# A nanobody against a helical face of a DUF493 protein

A surface that mixes hydrocarbon with charge poses an awkward chemical problem: a binder must cover the greasy side chains without stranding the charged ones away from water. The target here, a DUF493 domain-containing protein from an unclassified Bacteroidota, presented such a site on its helices. All structures and binding effects described here were inferred by computation, and none was observed experimentally.

Target sequence: MESKSLDYNNLLFHLVKDFSWPNEYMFKFIVPFDVSSLNELKALFHSKAKVSHRESKNGKYISLTALQIMENPDEVIEIYLKAEKIKDIIAL

Starting nanobody: QVQLVESGGGLVQAEGSLRLSCLVSGDASNVLILGWYRQAPGKQREFVARIFLPGGIEYADSVRGRFTISKDNSKKTLYLQMGSLQPEDTAVYYCRLLSGTVYWGQGTQVTVSS

Computed backbone of the complex, before any changes:
């Protein structure tokens, strides 16, 4: 599986084997600096998620961190797959 | 392109059993997760059981011990063996496949009478 930096099969294997669930999972993403991309990204998370973001020094990108209680590995993969549809997104 | 077709639903008495099947057709080479969900009238669709293709099986608490999920790779079929059925298990049951995107089947009705 090829995506912008994610091997979903390997990620899913580790989510199942190395984590316990429910889990407060940390997502980190980089998107281009524009309101539309940031809003699309924020919309992936529950209103109770702990979301923060900061601009890059050159003003071209936004780094977003989200901490959200995830019930299982399936939910984590779904967030990554939805995020992947955002233009020029990078998952860390 | 993936297509999912459920079968095996029907009317059954309380404490009875049914086996649901989900035939997977099309390009399933990148499958990550296979599962069953259900939706009772007036309720949101809810998780029932899933298989993580790298390994692992999960069940909803309400069905643990009564339902068994399995697959047969040679037949490209996902199964849900349902035992000790109760009226609250009445729902449309959906097969779900997660790969690069999510695919759903059309659903099969299970009705459990008292």
């Amino acid at each position: 599986m090829e995506s912008k930096s994610l091997d979903y099969n390997n990620l899913l294997f580790h989510l199942v084997k190395d984590f316990s669930w429910p889990n407060e999972y940390m997502f980190k993403f980089i998107v281009p600096f524009d309101v539309s991309s940031l809003n699309e990204l924020k919309a992936l998370f529950h209103s109770k998620a702990k979301v923060s973001h900061r601009e890059s020094k050159n003003g071209k990108y936004i780094s977003l961190t989200a901490l959200q209680i995830m019930e299982n590995p399936d939910e984590v993969i779904e967030i990554y797959l939805k995020a992947e549809k955002i233009k020029d997104i990078i998952a860390l | 392109q993936v297509q999912l077709v459920e079968s095996g639903g029907g009317l059954v008495q309380a404490e009875g059993s049914l086996r649901l099947s989900c035939l997977v057709s099309g390009d399933a080479s990148n499958v990550l997760i296979l599962g069953w969900y259900r939706q009772a009238p007036g309720k949101q669709r809810e998780f029932v059981a899933r298989i993580f293709l790298p390994g692992g099986i999960e069940y909803a608490d309400s069905v643990r011990g009564r339902f068994t999920i399995s697959k047969d790779n040679s037949k490209k079929t996902l199964y849900l063996q349902m035992g000790s059925l109760q009226p609250e298990d009445t729902a449309v049951y959906y097969c779900r496949l997660l790969s690069g995107t999510v695919y759903w089947g059309q659903g099969t009705q299970v009705t459990v009478s008292s």

Numbering runs sequentially along each chain, without an antibody scheme. Each variant was built on and compared with the parent sequence, meaning the best design up to that point.

## CDR1 and the neighboring loops

The first substitution, p.Leu32Asp, replaced a CDR1 leucine that lay against target Tyr8 and Asn9. It was computed to be strongly unfavorable, and no reliable pose emerged. A short carboxylate was probably a poor substitute for hydrocarbon beside an aromatic ring.

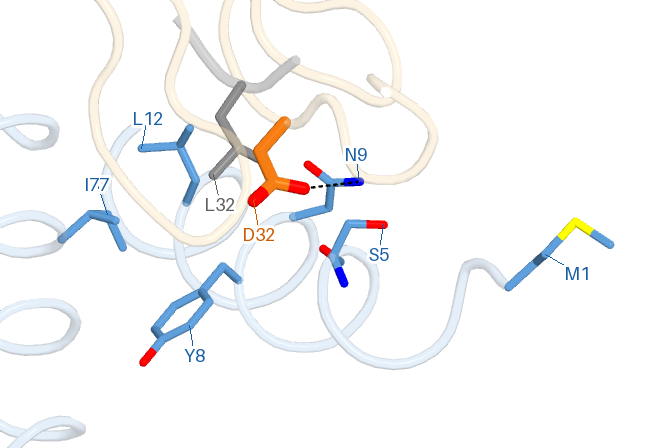
The p.Leu32Asp substitution near target Tyr8, Asn9 and Leu12, with the old side chain gray, the new one orange and target residues blue. Here and below, any dashes link polar atoms that lie close in one sampled model; some don't hold up in repeat predictions, and the text doesn't count them.

In CDR3, p.Ser99Ile enlarged a serine that only grazed target Leu81. The variant ranked far lower and could not be placed with confidence. So slight an original contact did not explain the loss, although a branched side chain may have disturbed the loop.

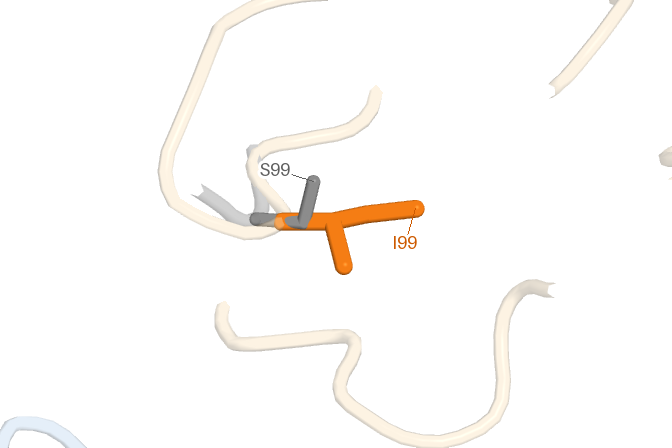
The p.Ser99Ile substitution overlaid on the parent's pose, with no target residue near enough to draw.

Next, p.Phe52Tyr, p.Glu58Ser and p.Leu98Tyr came together. In CDR2, Phe52 had covered target Leu12, Val16 and Pro73, and Glu58 had brushed target Asn72 and Pro73; in CDR3, Leu98 had rested on target Ile77 and Leu81. The modelled interaction got much weaker, leaving no dependable pose and no way to apportion the blame.

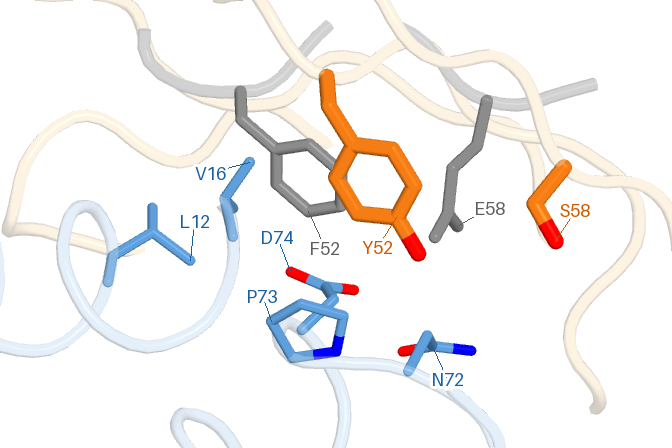
The p.Phe52Tyr and p.Glu58Ser substitutions near target Leu12, Val16, Asn72 and Pro73.

With p.Leu32Gln, the leucine against target Tyr8 and Asn9 became a neutral amide. This ranked far below the parent sequence, with its placement uncertain. Charge alone therefore seemed insufficient to explain the aspartate result; losing the leucine's nonpolar surface fitted both.

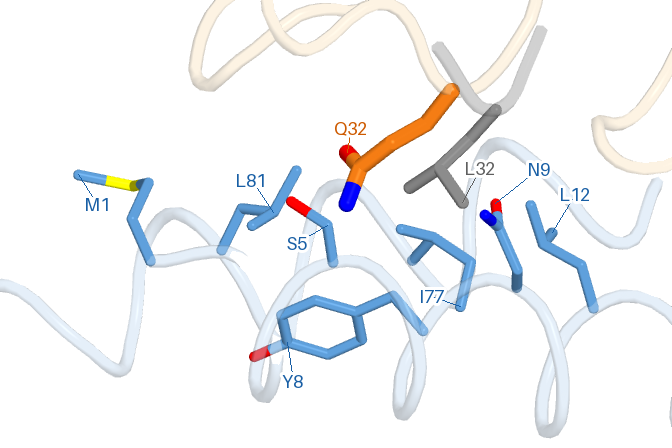
The p.Leu32Gln substitution beside target Tyr8, Asn9 and Leu12.

## CDR3 and the contacts around it

The substitution p.Gly100Ala added a methyl group to a binder residue that lightly touched target Leu81. It was computed to be favorable, and the variant became the parent sequence. Alanine made the same glancing contact, so the contacts offered no explanation. It may have restricted the backbone of a flexible loop.

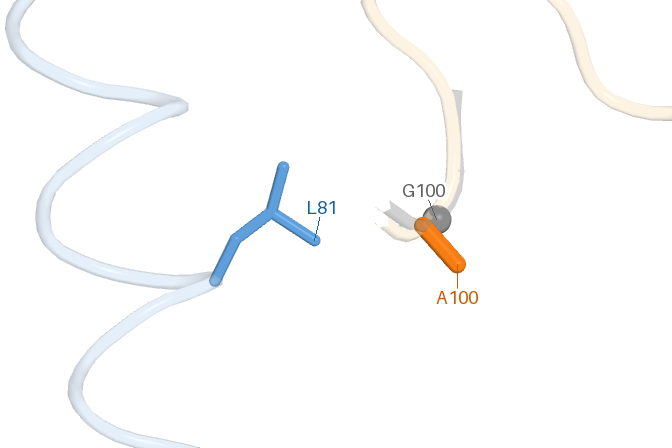
The p.Gly100Ala substitution beside target Leu81.

The next variant combined p.Ile33Asp, p.Arg50Thr and p.Leu98Lys. Binder Ile33 had lain against target Leu12 and Asp74, Arg50 had formed a salt bridge with that aspartate, and Leu98 now contacted target Ile77, Glu78 and Leu81. The ranking fell steeply, and no credible complex formed. Putting an acid beside target Asp74 while removing a positive partner could have been costly, as could a lysine against nonpolar residues, but these effects were not separated.

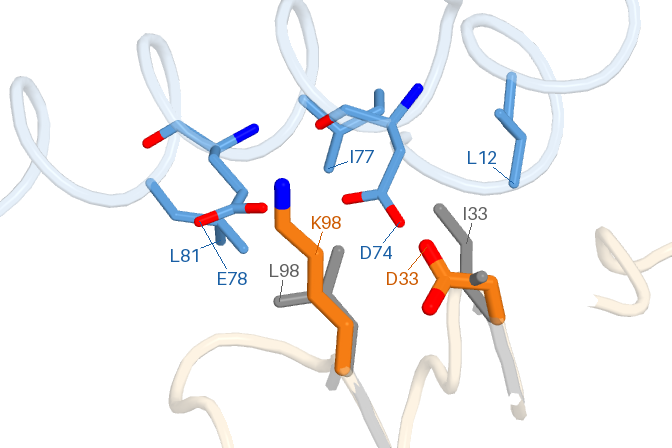
The p.Leu98Lys and p.Ile33Asp substitutions overlaid on the parent's pose, near target Leu12, Asp74, Ile77 and Leu81.

In CDR2, p.Pro54Val altered a proline seated on target Asn9, Leu12 and Phe13. The modelled interaction became far weaker, with no trustworthy pose. Since valine is also nonpolar and similar in size, the proline's ring shape or its hold on the backbone probably mattered.

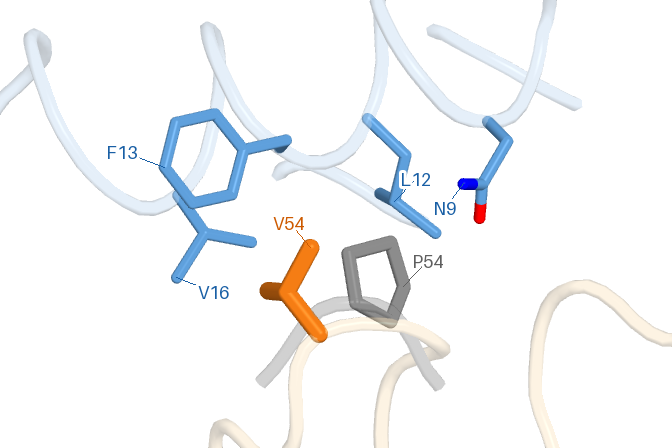
The p.Pro54Val substitution overlaid on the parent's pose, near target Asn9, Leu12, Phe13 and Val16.

Another variant carried p.Ile33Arg, p.Phe52Tyr and p.Arg96Ser. Ile33 had contacted target Leu12 and Asp74, Phe52 had spanned target Leu12, Val16, Pro73 and Asp74, and Arg96 had formed salt bridges to target Asp74 and Glu78. The combination was computed to be highly unfavorable and gave no settled pose. An arginine at binder position 33 did not rescue a design lacking Arg96, though it may have done harm of its own.

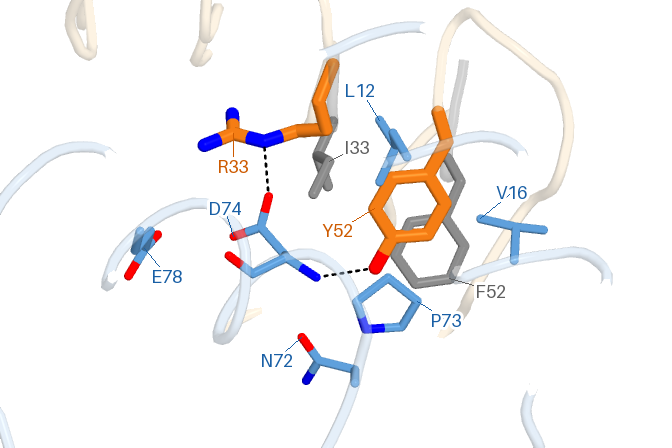
The p.Phe52Tyr and p.Ile33Arg substitutions near target Leu12, Val16, Pro73, Asp74 and Glu78.

Then p.Leu32Glu, p.Ile33Lys and p.Leu98Met changed the binder residues lying, respectively, on target Tyr8 and Asn9, on Leu12 and Asp74, and on Ile77, Glu78 and Leu81. This variant ranked much lower and lacked a reliable placement. The glutamate fitted the earlier pattern for polar residues at position 32, but its contribution was not isolated.

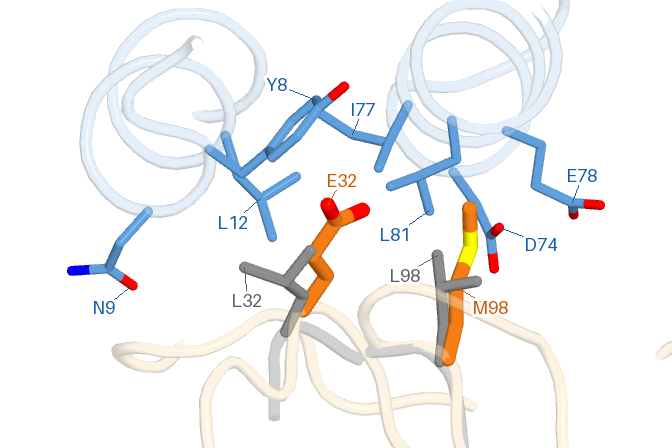
The p.Leu98Met and p.Leu32Glu substitutions overlaid on the parent's pose, near target Tyr8, Asn9, Ile77 and Leu81.

## The CDR2 ring and the CDR1 leucine

On its own, p.Phe52Tyr added a hydroxyl to the ring covering target Leu12, Val16, Pro73 and Asp74. The modelled interaction got stronger, and tyrosine was carried forward. It touched the same residues, so the contacts did not account for the gain, though a hydroxyl might suit the polar edge of this patch. The earlier combinations containing it had probably suffered from their other substitutions.

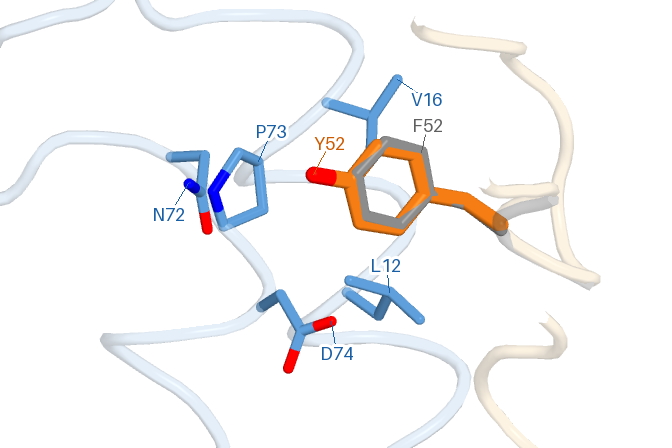
The p.Phe52Tyr substitution against target Leu12, Val16, Pro73 and Asp74.

Back in CDR1, p.Leu32Pro put a ring in place of the leucine on target Tyr8 and Asn9. It ranked far lower, without a convincing pose. Nonpolar character was apparently not enough: proline has less reach and also constrains the backbone.

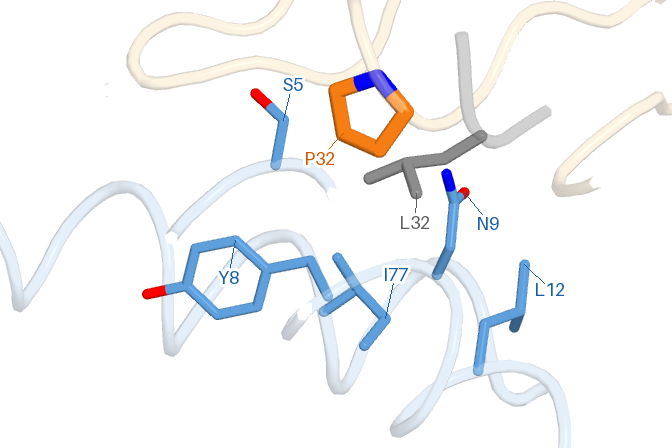
The p.Leu32Pro substitution near target Tyr8, Asn9 and Leu12.

The substitution p.Tyr52Trp enlarged the binder's aromatic contact with target Leu12, Val16, Pro73 and Asp74. This was computed to be very unfavorable, and the complex was left poorly defined. An indole may have been too broad for a space that accepted phenylalanine and tyrosine.

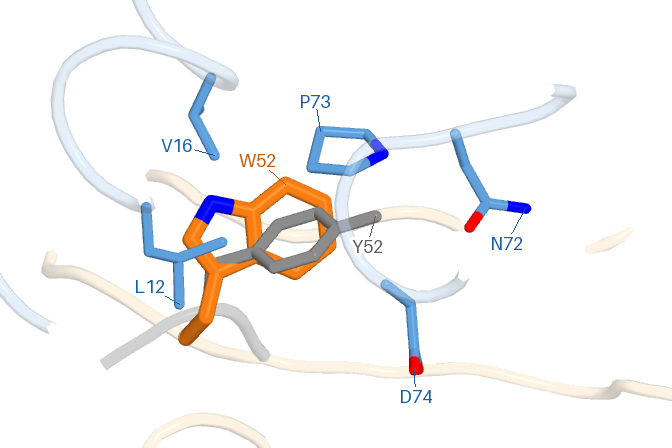
The p.Tyr52Trp substitution overlaid on the parent's pose, near target Leu12, Val16, Pro73 and Asp74.

## The surroundings of target Asp74 and Leu12

In the next variant, p.Leu53Ser, p.Leu98Val and p.Thr101Asp arrived together. Binder Leu53 and Thr101 had no persistent target contacts, whereas Leu98 lay on target Ile77, Glu78 and Leu81. The variant ranked higher and became the parent sequence with all three substitutions.

Ser53 now brushed target Asn9 and Leu12, Val98 only skimmed target Asp74, Ile77 and Leu81, and Asp101 made no lasting contact. Elsewhere, binder Tyr52 gained a hydrogen bond to the backbone of target Asp74 and Pro54 settled against target Val16, while Ile33 lost its packing on target Leu12. The nanobody may have reseated slightly, but no single substitution could be credited.

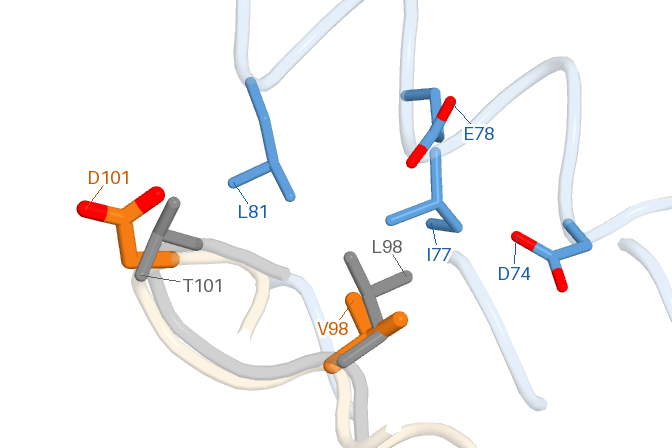
The p.Leu98Val and p.Thr101Asp substitutions, with target Asp74, Ile77, Glu78 and Leu81.

With p.Arg50Asn, a neutral amide replaced the arginine that lay against target Asp74 and formed a salt bridge with it. The modelled interaction weakened greatly. Asn50 hydrogen-bonded to that aspartate and binder Glu58 moved against target Asn72, but Tyr52 lost its backbone hydrogen bond. A short, neutral donor apparently could not supply the arginine's charge and reach.

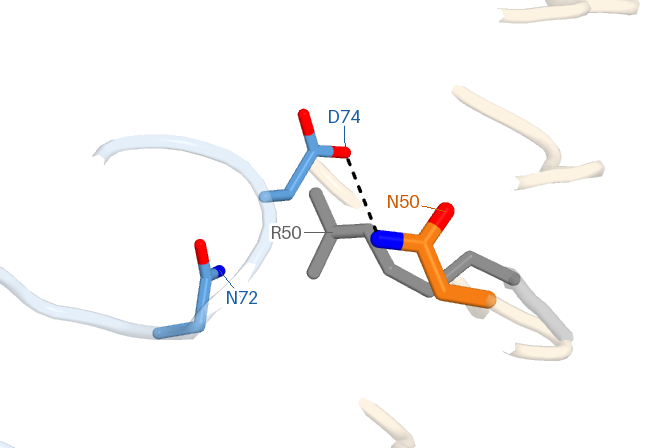
The p.Arg50Asn substitution near target Asn72 and Asp74.

The substitution p.Leu32Lys replaced a leucine that by now touched target Leu12 as well as Tyr8 and Asn9. The result was computed to be strongly unfavorable, with no secure pose. Acidic, neutral polar, cyclic and basic replacements had all ranked lower, suggesting a need for leucine's shape as well as its hydrophobicity.

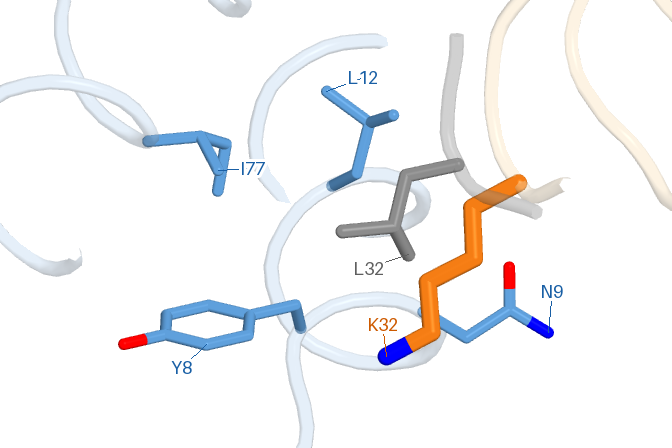
The p.Leu32Lys substitution beside target Tyr8, Asn9 and Leu12.

Within CDR2, p.Tyr52Ile, p.Pro54Thr and p.Glu58Asn were combined. Tyr52 had covered target Leu12, Val16, Pro73 and Asp74 and made the backbone hydrogen bond, Pro54 had rested on target Leu12, Phe13 and Val16, and Glu58 had grazed target Asn72 and Pro73. The variant ranked far lower and could not be reliably positioned. Losing either ring was a plausible cause, though neither was isolated here.

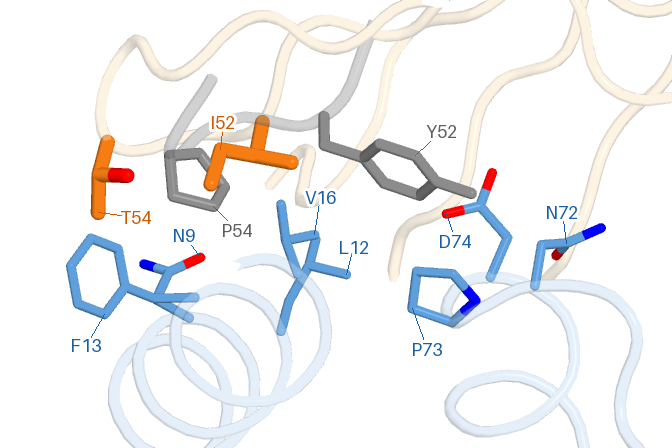
The p.Tyr52Ile and p.Pro54Thr substitutions near target Leu12, Phe13, Val16, Pro73 and Asp74.

## What this target wants from a binder

The best design carried p.Phe52Tyr, p.Leu53Ser, p.Leu98Val, p.Gly100Ala and p.Thr101Asp. It ranked far higher than the starting nanobody, and its interface was predicted with confidence.

Final nanobody: QVQLVESGGGLVQAEGSLRLSCLVSGDASNVLILGWYRQAPGKQREFVARIYSPGGIEYADSVRGRFTISKDNSKKTLYLQMGSLQPEDTAVYYCRLVSADVYWGQGTQVTVSS

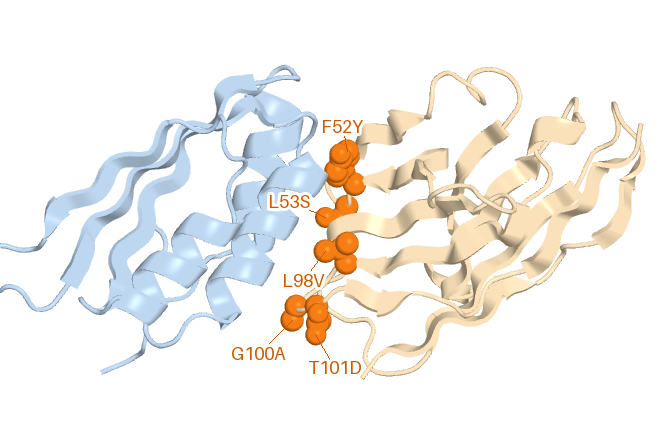
The final complex, with the target pale blue, the binder pale orange and side chains that differ from the start shown as orange spheres.

The predictions favored closely fitted side chains over the target's nonpolar surface: binder Leu32 on target Tyr8, Asn9 and Leu12, and binder Pro54 on target Leu12, Phe13 and Val16. At position 52 they preferred tyrosine, whose ring covered target Leu12, Val16 and Pro73 and which also hydrogen-bonded to the Asp74 backbone.

The target's acidic side was met by binder Arg50, paired with Asp74, and Arg96, paired with Asp74 and Glu78, while binder Ile33 lay on target Asp74 and Ile77. The case for Arg96 and Ile33 was less direct, since they were changed only in combinations. At the margin, the predictions favored Ala100 and, as a group, Ser53, Val98 and Asp101.

They argued against polar residues or proline at binder position 32, tryptophan at 52, valine at 54, isoleucine at 99, and trading the Arg50 salt bridge for a neutral hydrogen bond.